The binder, a nanobody, covered a patch of β-strands and an adjoining loop on a bacterial DUF177 domain-containing protein. All structures and binding effects described here were computed, not measured.

Target sequence: MSEKKNVLAPFLLAFAGLKEGVHHFNRDISSKFFDAFNYTEFNSAALFVEIDLTKKANMLEVRFTVSGNVRVSCDLTNELFDLPLTPTHEFLVKFGGEFNDENEHLLILPHGSHHLDLAQTLFETIVLAVPQKKVHPGIENGSLQSDLLDRLDKLYPGESINESEITDPRWDALKKLKKD

Starting binder sequence: EVQLVESGGGLVQAGGSLRLFCAASGFTYIWPLMAWLRQAPGKRREWVADITFLGRAYYADSVKDRFTISRDNAKNTVSLQMNSLKPEDTAIYFCARTDKSEVDSYVSSIAVFDYWGQGTQVTVSS

Folding the sequences together gives this model.
Amino acid sequence: MSEKKNVLAPFLLAFAGLKEGVHHFNRDISSKFFDAFNYTEFNSAALFVEIDLTKKANMLEVRFTVSGNVRVSCDLTNELFDLPLTPTHEFLVKFGGEFNDENEHLLILPHGSHHLDLAQTLFETIVLAVPQKKVHPGIENGSLQSDLLDRLDKLYPGESINESEITDPRWDALKKLKKD
Amino acid sequence: EVQLVESGGGLVQAGGSLRLFCAASGFTYIWPLMAWLRQAPGKRREWVADITFLGRAYYADSVKDRFTISRDNAKNTVSLQMNSLKPEDTAIYFCARTDKSEVDSYVSSIAVFDYWGQGTQVTVSS
Repeated sequence: MSEKKNVLAPFLLAFAGLKEGVHHFNRDISSKFFDAFNYTEFNSAALFVEIDLTKKANMLEVRFTVSGNVRVSCDLTNELFDLPLTPTHEFLVKFGGEFNDENEHLLILPHGSHHLDLAQTLFETIVLAVPQKKVHPGIENGSLQSDLLDRLDKLYPGESINESEITDPRWDALKKLKKD
Repeated sequence: EVQLVESGGGLVQAGGSLRLFCAASGFTYIWPLMAWLRQAPGKRREWVADITFLGRAYYADSVKDRFTISRDNAKNTVSLQMNSLKPEDTAIYFCARTDKSEVDSYVSSIAVFDYWGQGTQVTVSS
């Protein structure tokens, strides 16, 4: 219970003390984030989100920009592969009598709210970005065989597949520097 | 040996255009907010534009619709296209960067940025 709160705490944003204007927040999204939602469709995850919050006098404007990879099973071969995801989502936050999230582009918070909990909306944004049919890119264009995809998997750093071996755009440059 | 190096400044007539470039070296690619700021003679340094790692751009009202910030993460560069230049745009323009996870881009605070270039002079004649 406390570990679940710790994993989601970075996505609970305190807005009441912020000046009007645009605020930029950056967060990592690891496999533990999805574990907190009991979501098991990703073998592992390495994602990064930019959260842009524009504070106005009577409302907030929120934008997610996500980038990174999730490791999923290919629907054709049942083999694991890295699926790049780059979803975005934006919505308004307004203040009213009671909480209402029925519109995916409009969130109503009670008057006097001081925090914005983004974890659920972010989780949904990422999950909905996954295609219903997940296929290795090479298989989809008809130019690659399953054994070629196996060779590609073996060319990734390390021999085992886990969250520490999934490429993150922010870490690719660091890995290149370390090889020097 | 983190470095930011600006270029592309110069003298231009009012109504003209310039494109500034900022080359970054020695950095890791961990969440860099990149920005252009400027300082006119006798004035405090002011925020002009910023751009997030994933490419979201924001502008000061005084330059909105005239200036465009862009970045190329593969080349580790940031640029500022400045159109319809006015004498009021005359200033030293600085490239700046922060790796902080929380940044208030609406506030022209130099304390937000961890790294700065030397600056490049832009002079707009009437």

Numbering is sequential along each chain and follows no antibody scheme. At the start, the binder's CDR3 made backbone hydrogen bonds to target V22, H24 and N26, while CDR2 lay over target H24, E50, D52, R63, T65 and S67. Each design was made from the best one so far, called the reference, and ranked against it. Substitutions were carried forward only where stated.

## Design 1: R56Y

In the R56Y variant, the predicted interaction with the target was weakened. In CDR2, R56 had hydrogen-bonded to target T65 and rested against target R63 despite their like charges. The variant could not be placed reliably, so the tyrosine's contacts were unknown.

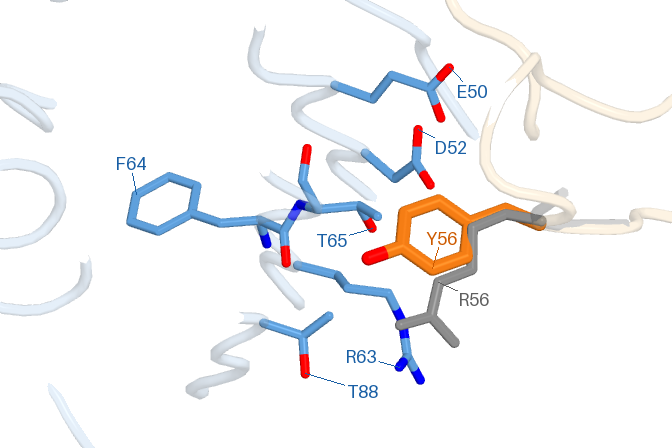
R56Y overlaid on the reference pose near target D52, R63 and T65, with the old side chain gray, the new one orange and target residues blue. Each close-up shows one of several predicted models, with close polar atoms joined by dashes; the discussion ignores those that don't recur across predictions.

## Design 2: L54I

The CDR2 substitution L54I greatly weakened predicted binding. L54 had lain against target E50, T65 and S67, with a backbone hydrogen bond to E50. Isoleucine branches closer to the backbone and may have fitted this surface poorly, but there was no dependable pose to confirm it.

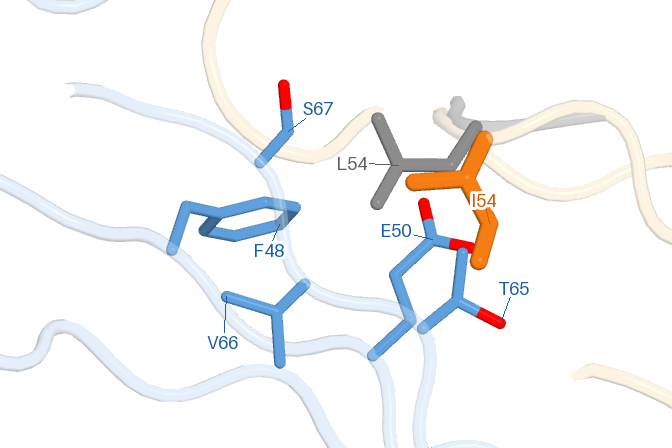
L54I overlaid on the reference pose near target E50, T65 and S67.

## Design 3: W31R

Predicted binding after W31R was far better than that of the reference. The CDR1 tryptophan had made no steady contact, whereas arginine formed a salt bridge with target D28 and leaned on target F48. Its charged tip and long stem plausibly suited this pairing of an acid and an aromatic ring. W31R was carried forward.

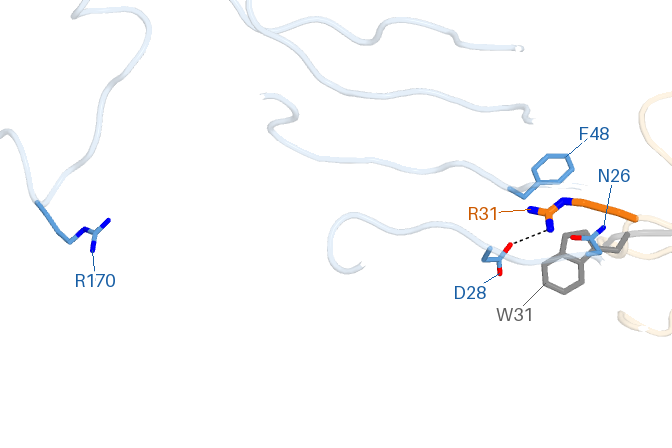
W31R with target N26, D28 and F48.

## Design 4: L33W and E102R

With L33W and E102R, modelled recognition of the target deteriorated sharply. In CDR1, W33 met target H24 as leucine had. In CDR3, E102 had contacted target F25 and formed a salt bridge with target R27, but R102 only grazed target N26. Charge reversal near that arginine was a plausible cause, although the bulkier tryptophan could also have contributed.

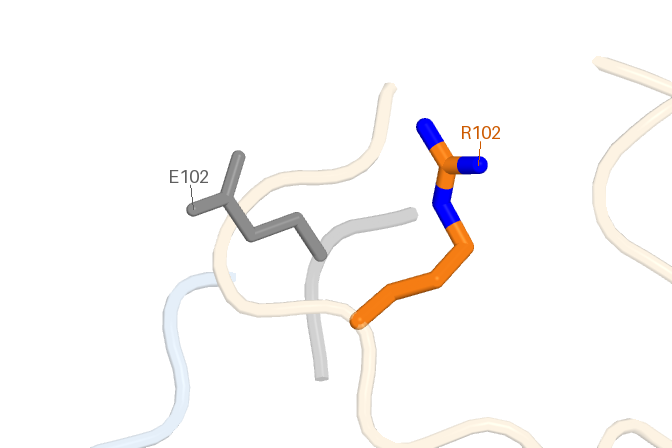
E102R, with the old binder overlaid on the new pose.

## Design 5: Y58N

Y58N appeared to impair predicted binding. In CDR2, Y58 had covered target V22, H24 and D52 and hydrogen-bonded to D52. Asparagine hardly reached these three, suggesting that a short polar group could not replace the ring and its hydroxyl.

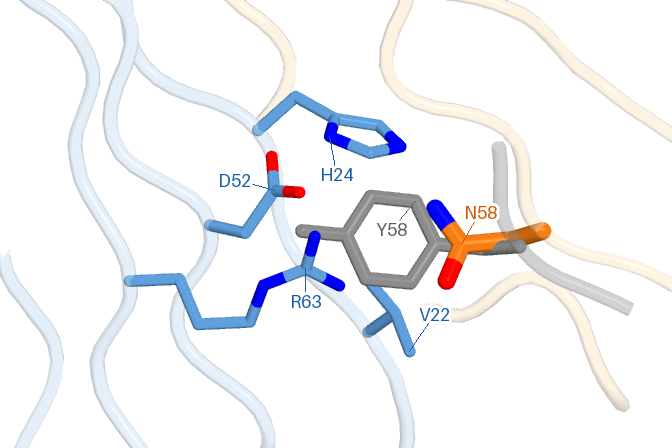
Y58N with target V22, H24 and D52.

## Design 6: D50L

In the D50L variant, the computed interaction was weakened. The CDR2 aspartate had sat against target H24 and hydrogen-bonded to it. Leucine, whose side chain cannot make that bond, only brushed the histidine, which probably accounted for the loss.

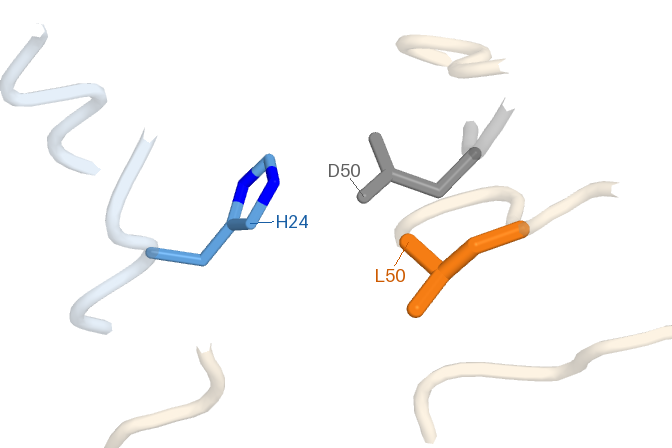
D50L with target H24.

## Design 7: S101L

The CDR3 substitution S101L left predicted binding about as it was. Serine had made backbone-mediated hydrogen bonds with target N26 and R27, and leucine instead rested on N26. Binder V103 also lost its backbone bond to target H24, so the loop seemed able to exchange contacts at little cost.

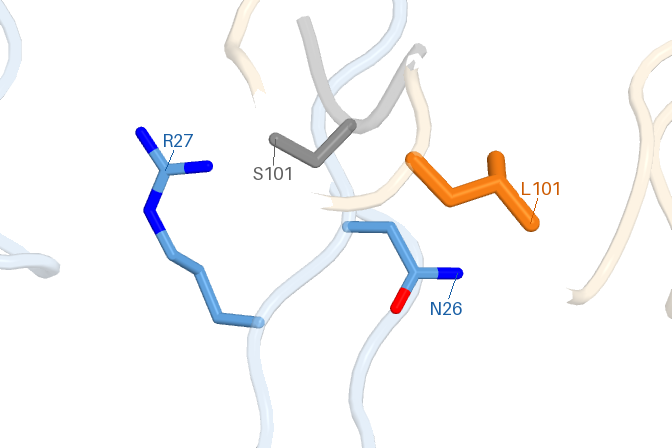
S101L with target N26 and R27.

## Design 8: L33N and V103K

Modelled binding after L33N and V103K was worse than that of the reference. Both original binder residues had pressed against target H24, and V103 had also bonded to its backbone. Their replacements made only glancing contact with target H24 and N26. Losing nonpolar cover around the histidine may have mattered, but neither substitution was tested alone.

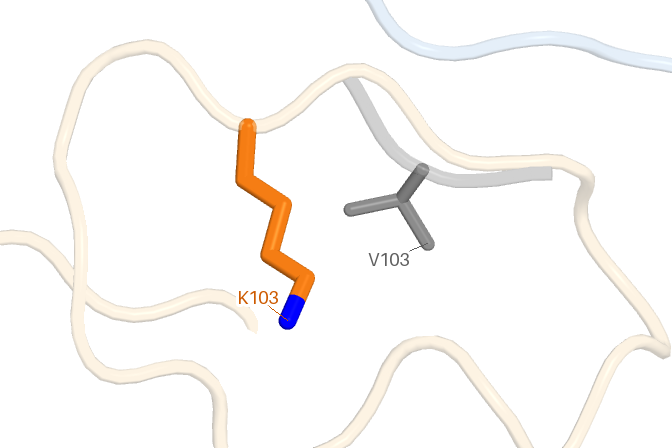
V103K, with the old binder overlaid on the new pose.

## Design 9: Y106L

With Y106L, predicted recognition continued essentially unaltered. The CDR3 tyrosine had touched target K19, while leucine skimmed target V22 and H24. In this reference, the ring apparently contributed little.

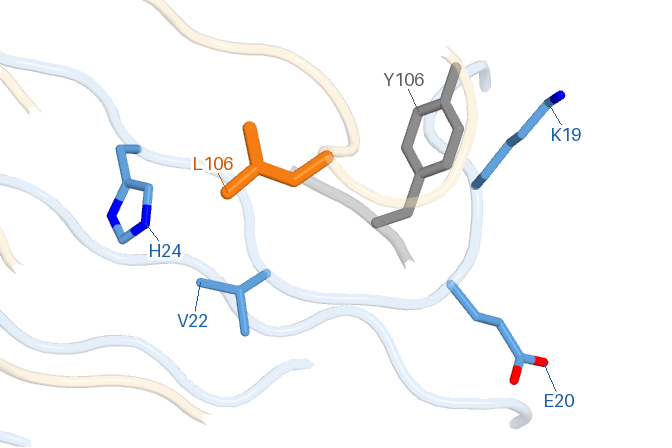
Y106L with target K19, V22 and H24.

## Design 10: F53Y and F113Y

F53Y and F113Y together appeared to improve predicted binding. In CDR2, Y53 kept the backbone hydrogen bond to target E50 but lost contact with target F48. Position 113 in CDR3 had no steady contact before or after.

Elsewhere in CDR3, D104 took over from E102 both the contact with target F25 and the salt bridge to target R27. Binder S105 gained a backbone bond to target H24 as S101 lost its own to target N26. This rearrangement may explain the gain, which could not be assigned to either substitution. Both were carried forward.

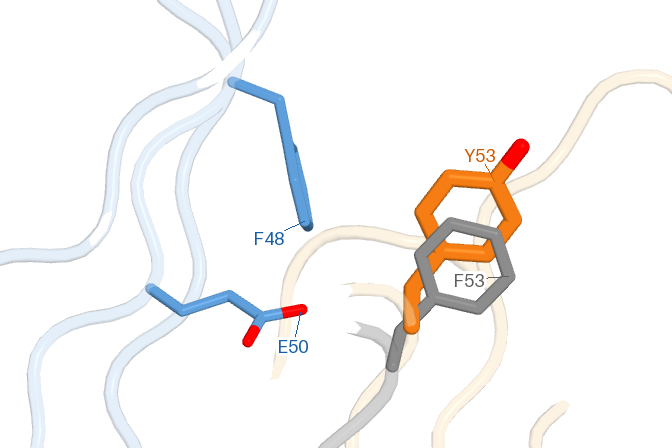
F53Y with target F48 and E50.

## Design 11: L33H and Y53N

In the variant with L33H and Y53N, the predicted interaction was greatly weakened. Binder H33 still met target H24, and N53 traded the backbone bond to target E50 for a hydrogen bond to target N26 and contact with target F48. Binder Y58 no longer rested on target D52. These changes did not clearly explain so large a drop or single out either substitution.

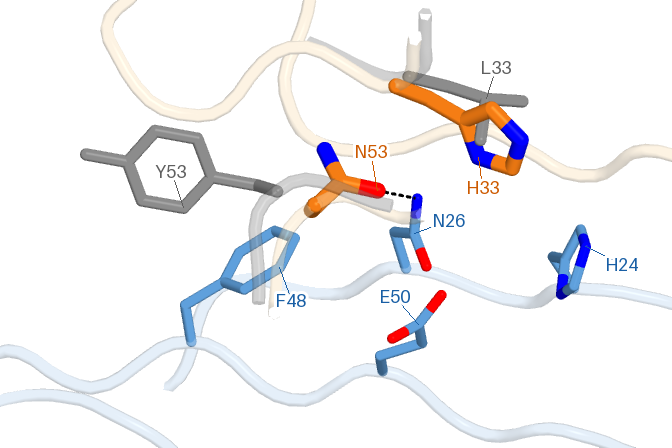
L33H and Y53N with target H24, N26, F48 and E50.

## Design 12: Y106E

The CDR3 substitution Y106E weakened modelled binding. In the current reference, Y106 lay against target K19, G21 and H23 and hydrogen-bonded to the backbone of target E20. Glutamate held no steady contact, and binder D104 lost its salt bridge to target R27. The ring had probably come to help seat CDR3.

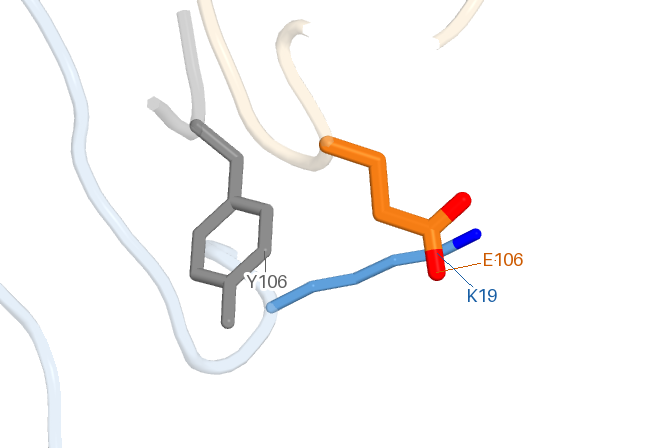
Y106E near target K19, with the old binder overlaid on the new pose.

## Design 13: R31N

Predicted binding after R31N was far worse than that of the reference. Asparagine stayed against target F48 but lost the salt bridge to target D28. The pose shifted, and CDR3 returned to several earlier contacts, with E102 replacing D104 at target R27. The penalty may have reflected this wider movement as well as the missing charge.

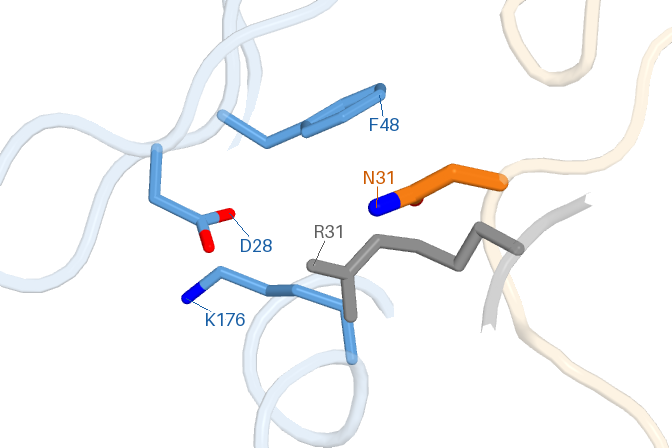
R31N with target D28 and F48.

## Design 14: Y53K and Y106D

With Y53K and Y106D, computed recognition deteriorated severely. Binder K53 retained the backbone bond to target E50. D106 replaced the tyrosine's broad contact with a salt bridge to target K19, and neighboring V107 lost its backbone bond to target V22. An ion pair may have been a poor exchange for the ring, though the lysine's share was unresolved.

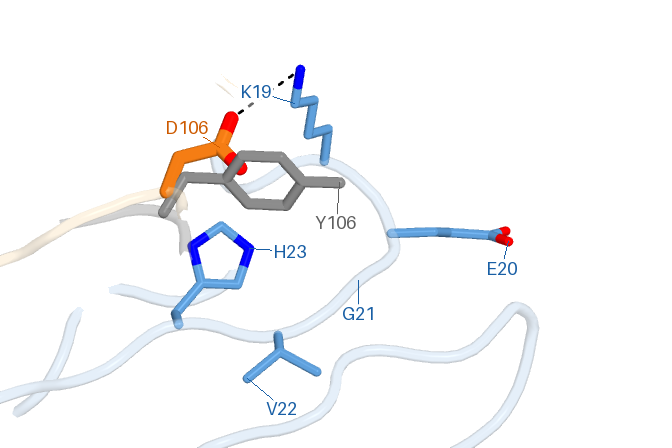
Y106D with target K19, E20, G21, V22 and H23.

## Design 15: Y58T

Y58T appeared to impair modelled binding. Threonine scarcely reached target V22 and H24 and lost target D52 altogether. Like asparagine, it was probably too short to span the site.

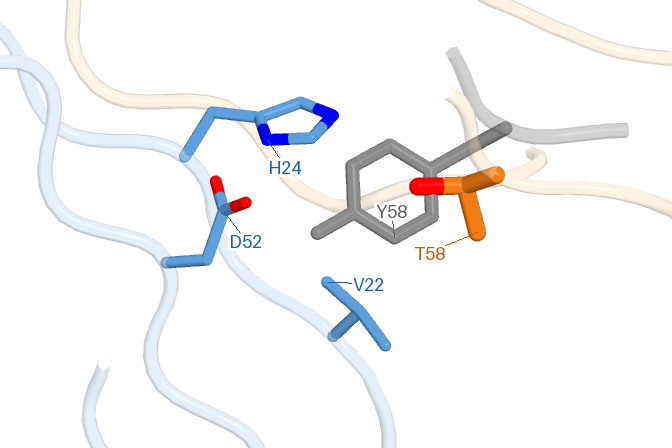
Y58T with target V22, H24 and D52.

## Design 16: S108G

In the S108G variant, the predicted interaction was strengthened. Neither residue at this CDR3 position made steady contact, but binder Y53, R56 and S105 gained packing against target F48, D52 and H24, respectively. Glycine's backbone freedom may have let the binder settle more closely. S108G was carried forward.

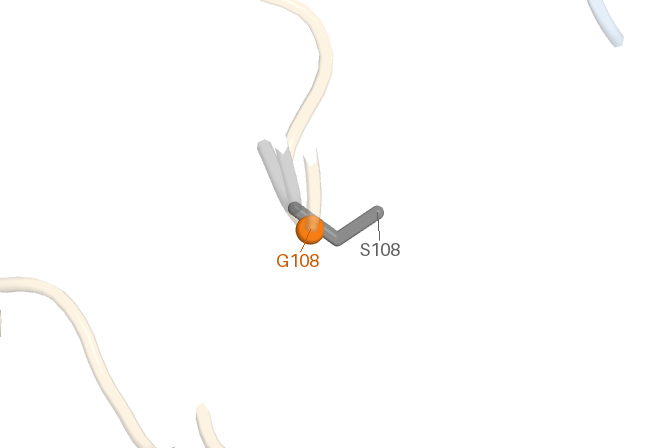
Close-up of S108G in the binder.

## Design 17: R31T

The CDR1 substitution R31T left predicted binding roughly unchanged. Threonine gave up the arginine's contacts with target D28 and F48. In possible compensation, binder P32 met target N26 and binder S101 hydrogen-bonded to target D28. The salt bridge thus seemed dispensable in this reference, which nonetheless kept R31.

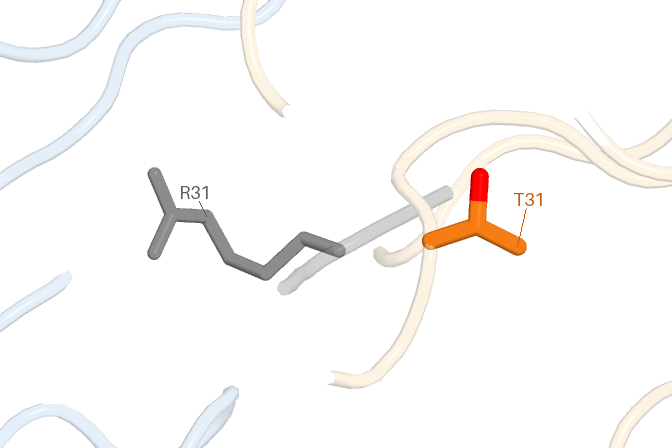
R31T, with the old binder overlaid on the new pose.

## The best design

Design 16, carrying W31R, F53Y, S108G and F113Y, was the best overall. It ranked far above the start, and its interface was predicted with confidence.

Final binder sequence: EVQLVESGGGLVQAGGSLRLFCAASGFTYIRPLMAWLRQAPGKRREWVADITYLGRAYYADSVKDRFTISRDNAKNTVSLQMNSLKPEDTAIYFCARTDKSEVDSYVGSIAVYDYWGQGTQVTVSS

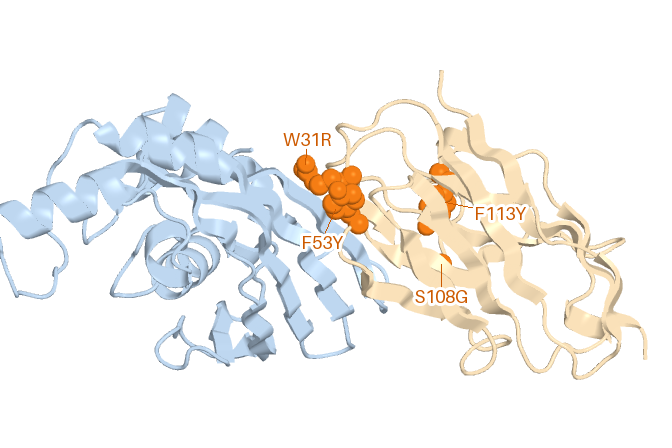
The final complex, with the target pale blue, the binder pale orange and side chains that differ from the start as orange spheres.

## What the target wants from a binder

The predictions favored a CDR3 paired along the target strand, with V103, S105 and V107 bonding backbone to backbone with target N26, H24 and V22. Binder D104 supplied an acid for target R27, Y106 laid a ring against the target loop, and glycine was preferred to serine at 108.

In CDR2, they favored aspartate at 50 to hydrogen-bond with target H24, leucine at 54, arginine at 56 and tyrosine at 58 to span target V22, H24 and D52. An aromatic residue at binder position 53 and leucine at 33 were supported only by paired substitutions. At binder position 31, arginine facing target D28 far outranked tryptophan and asparagine, although threonine matched it in the final background.

The predictions argued against short side chains at binder position 58, leucine at 50, isoleucine at 54, tyrosine at 56 and acids at 106, and less certainly against positive charges at 102 or 103.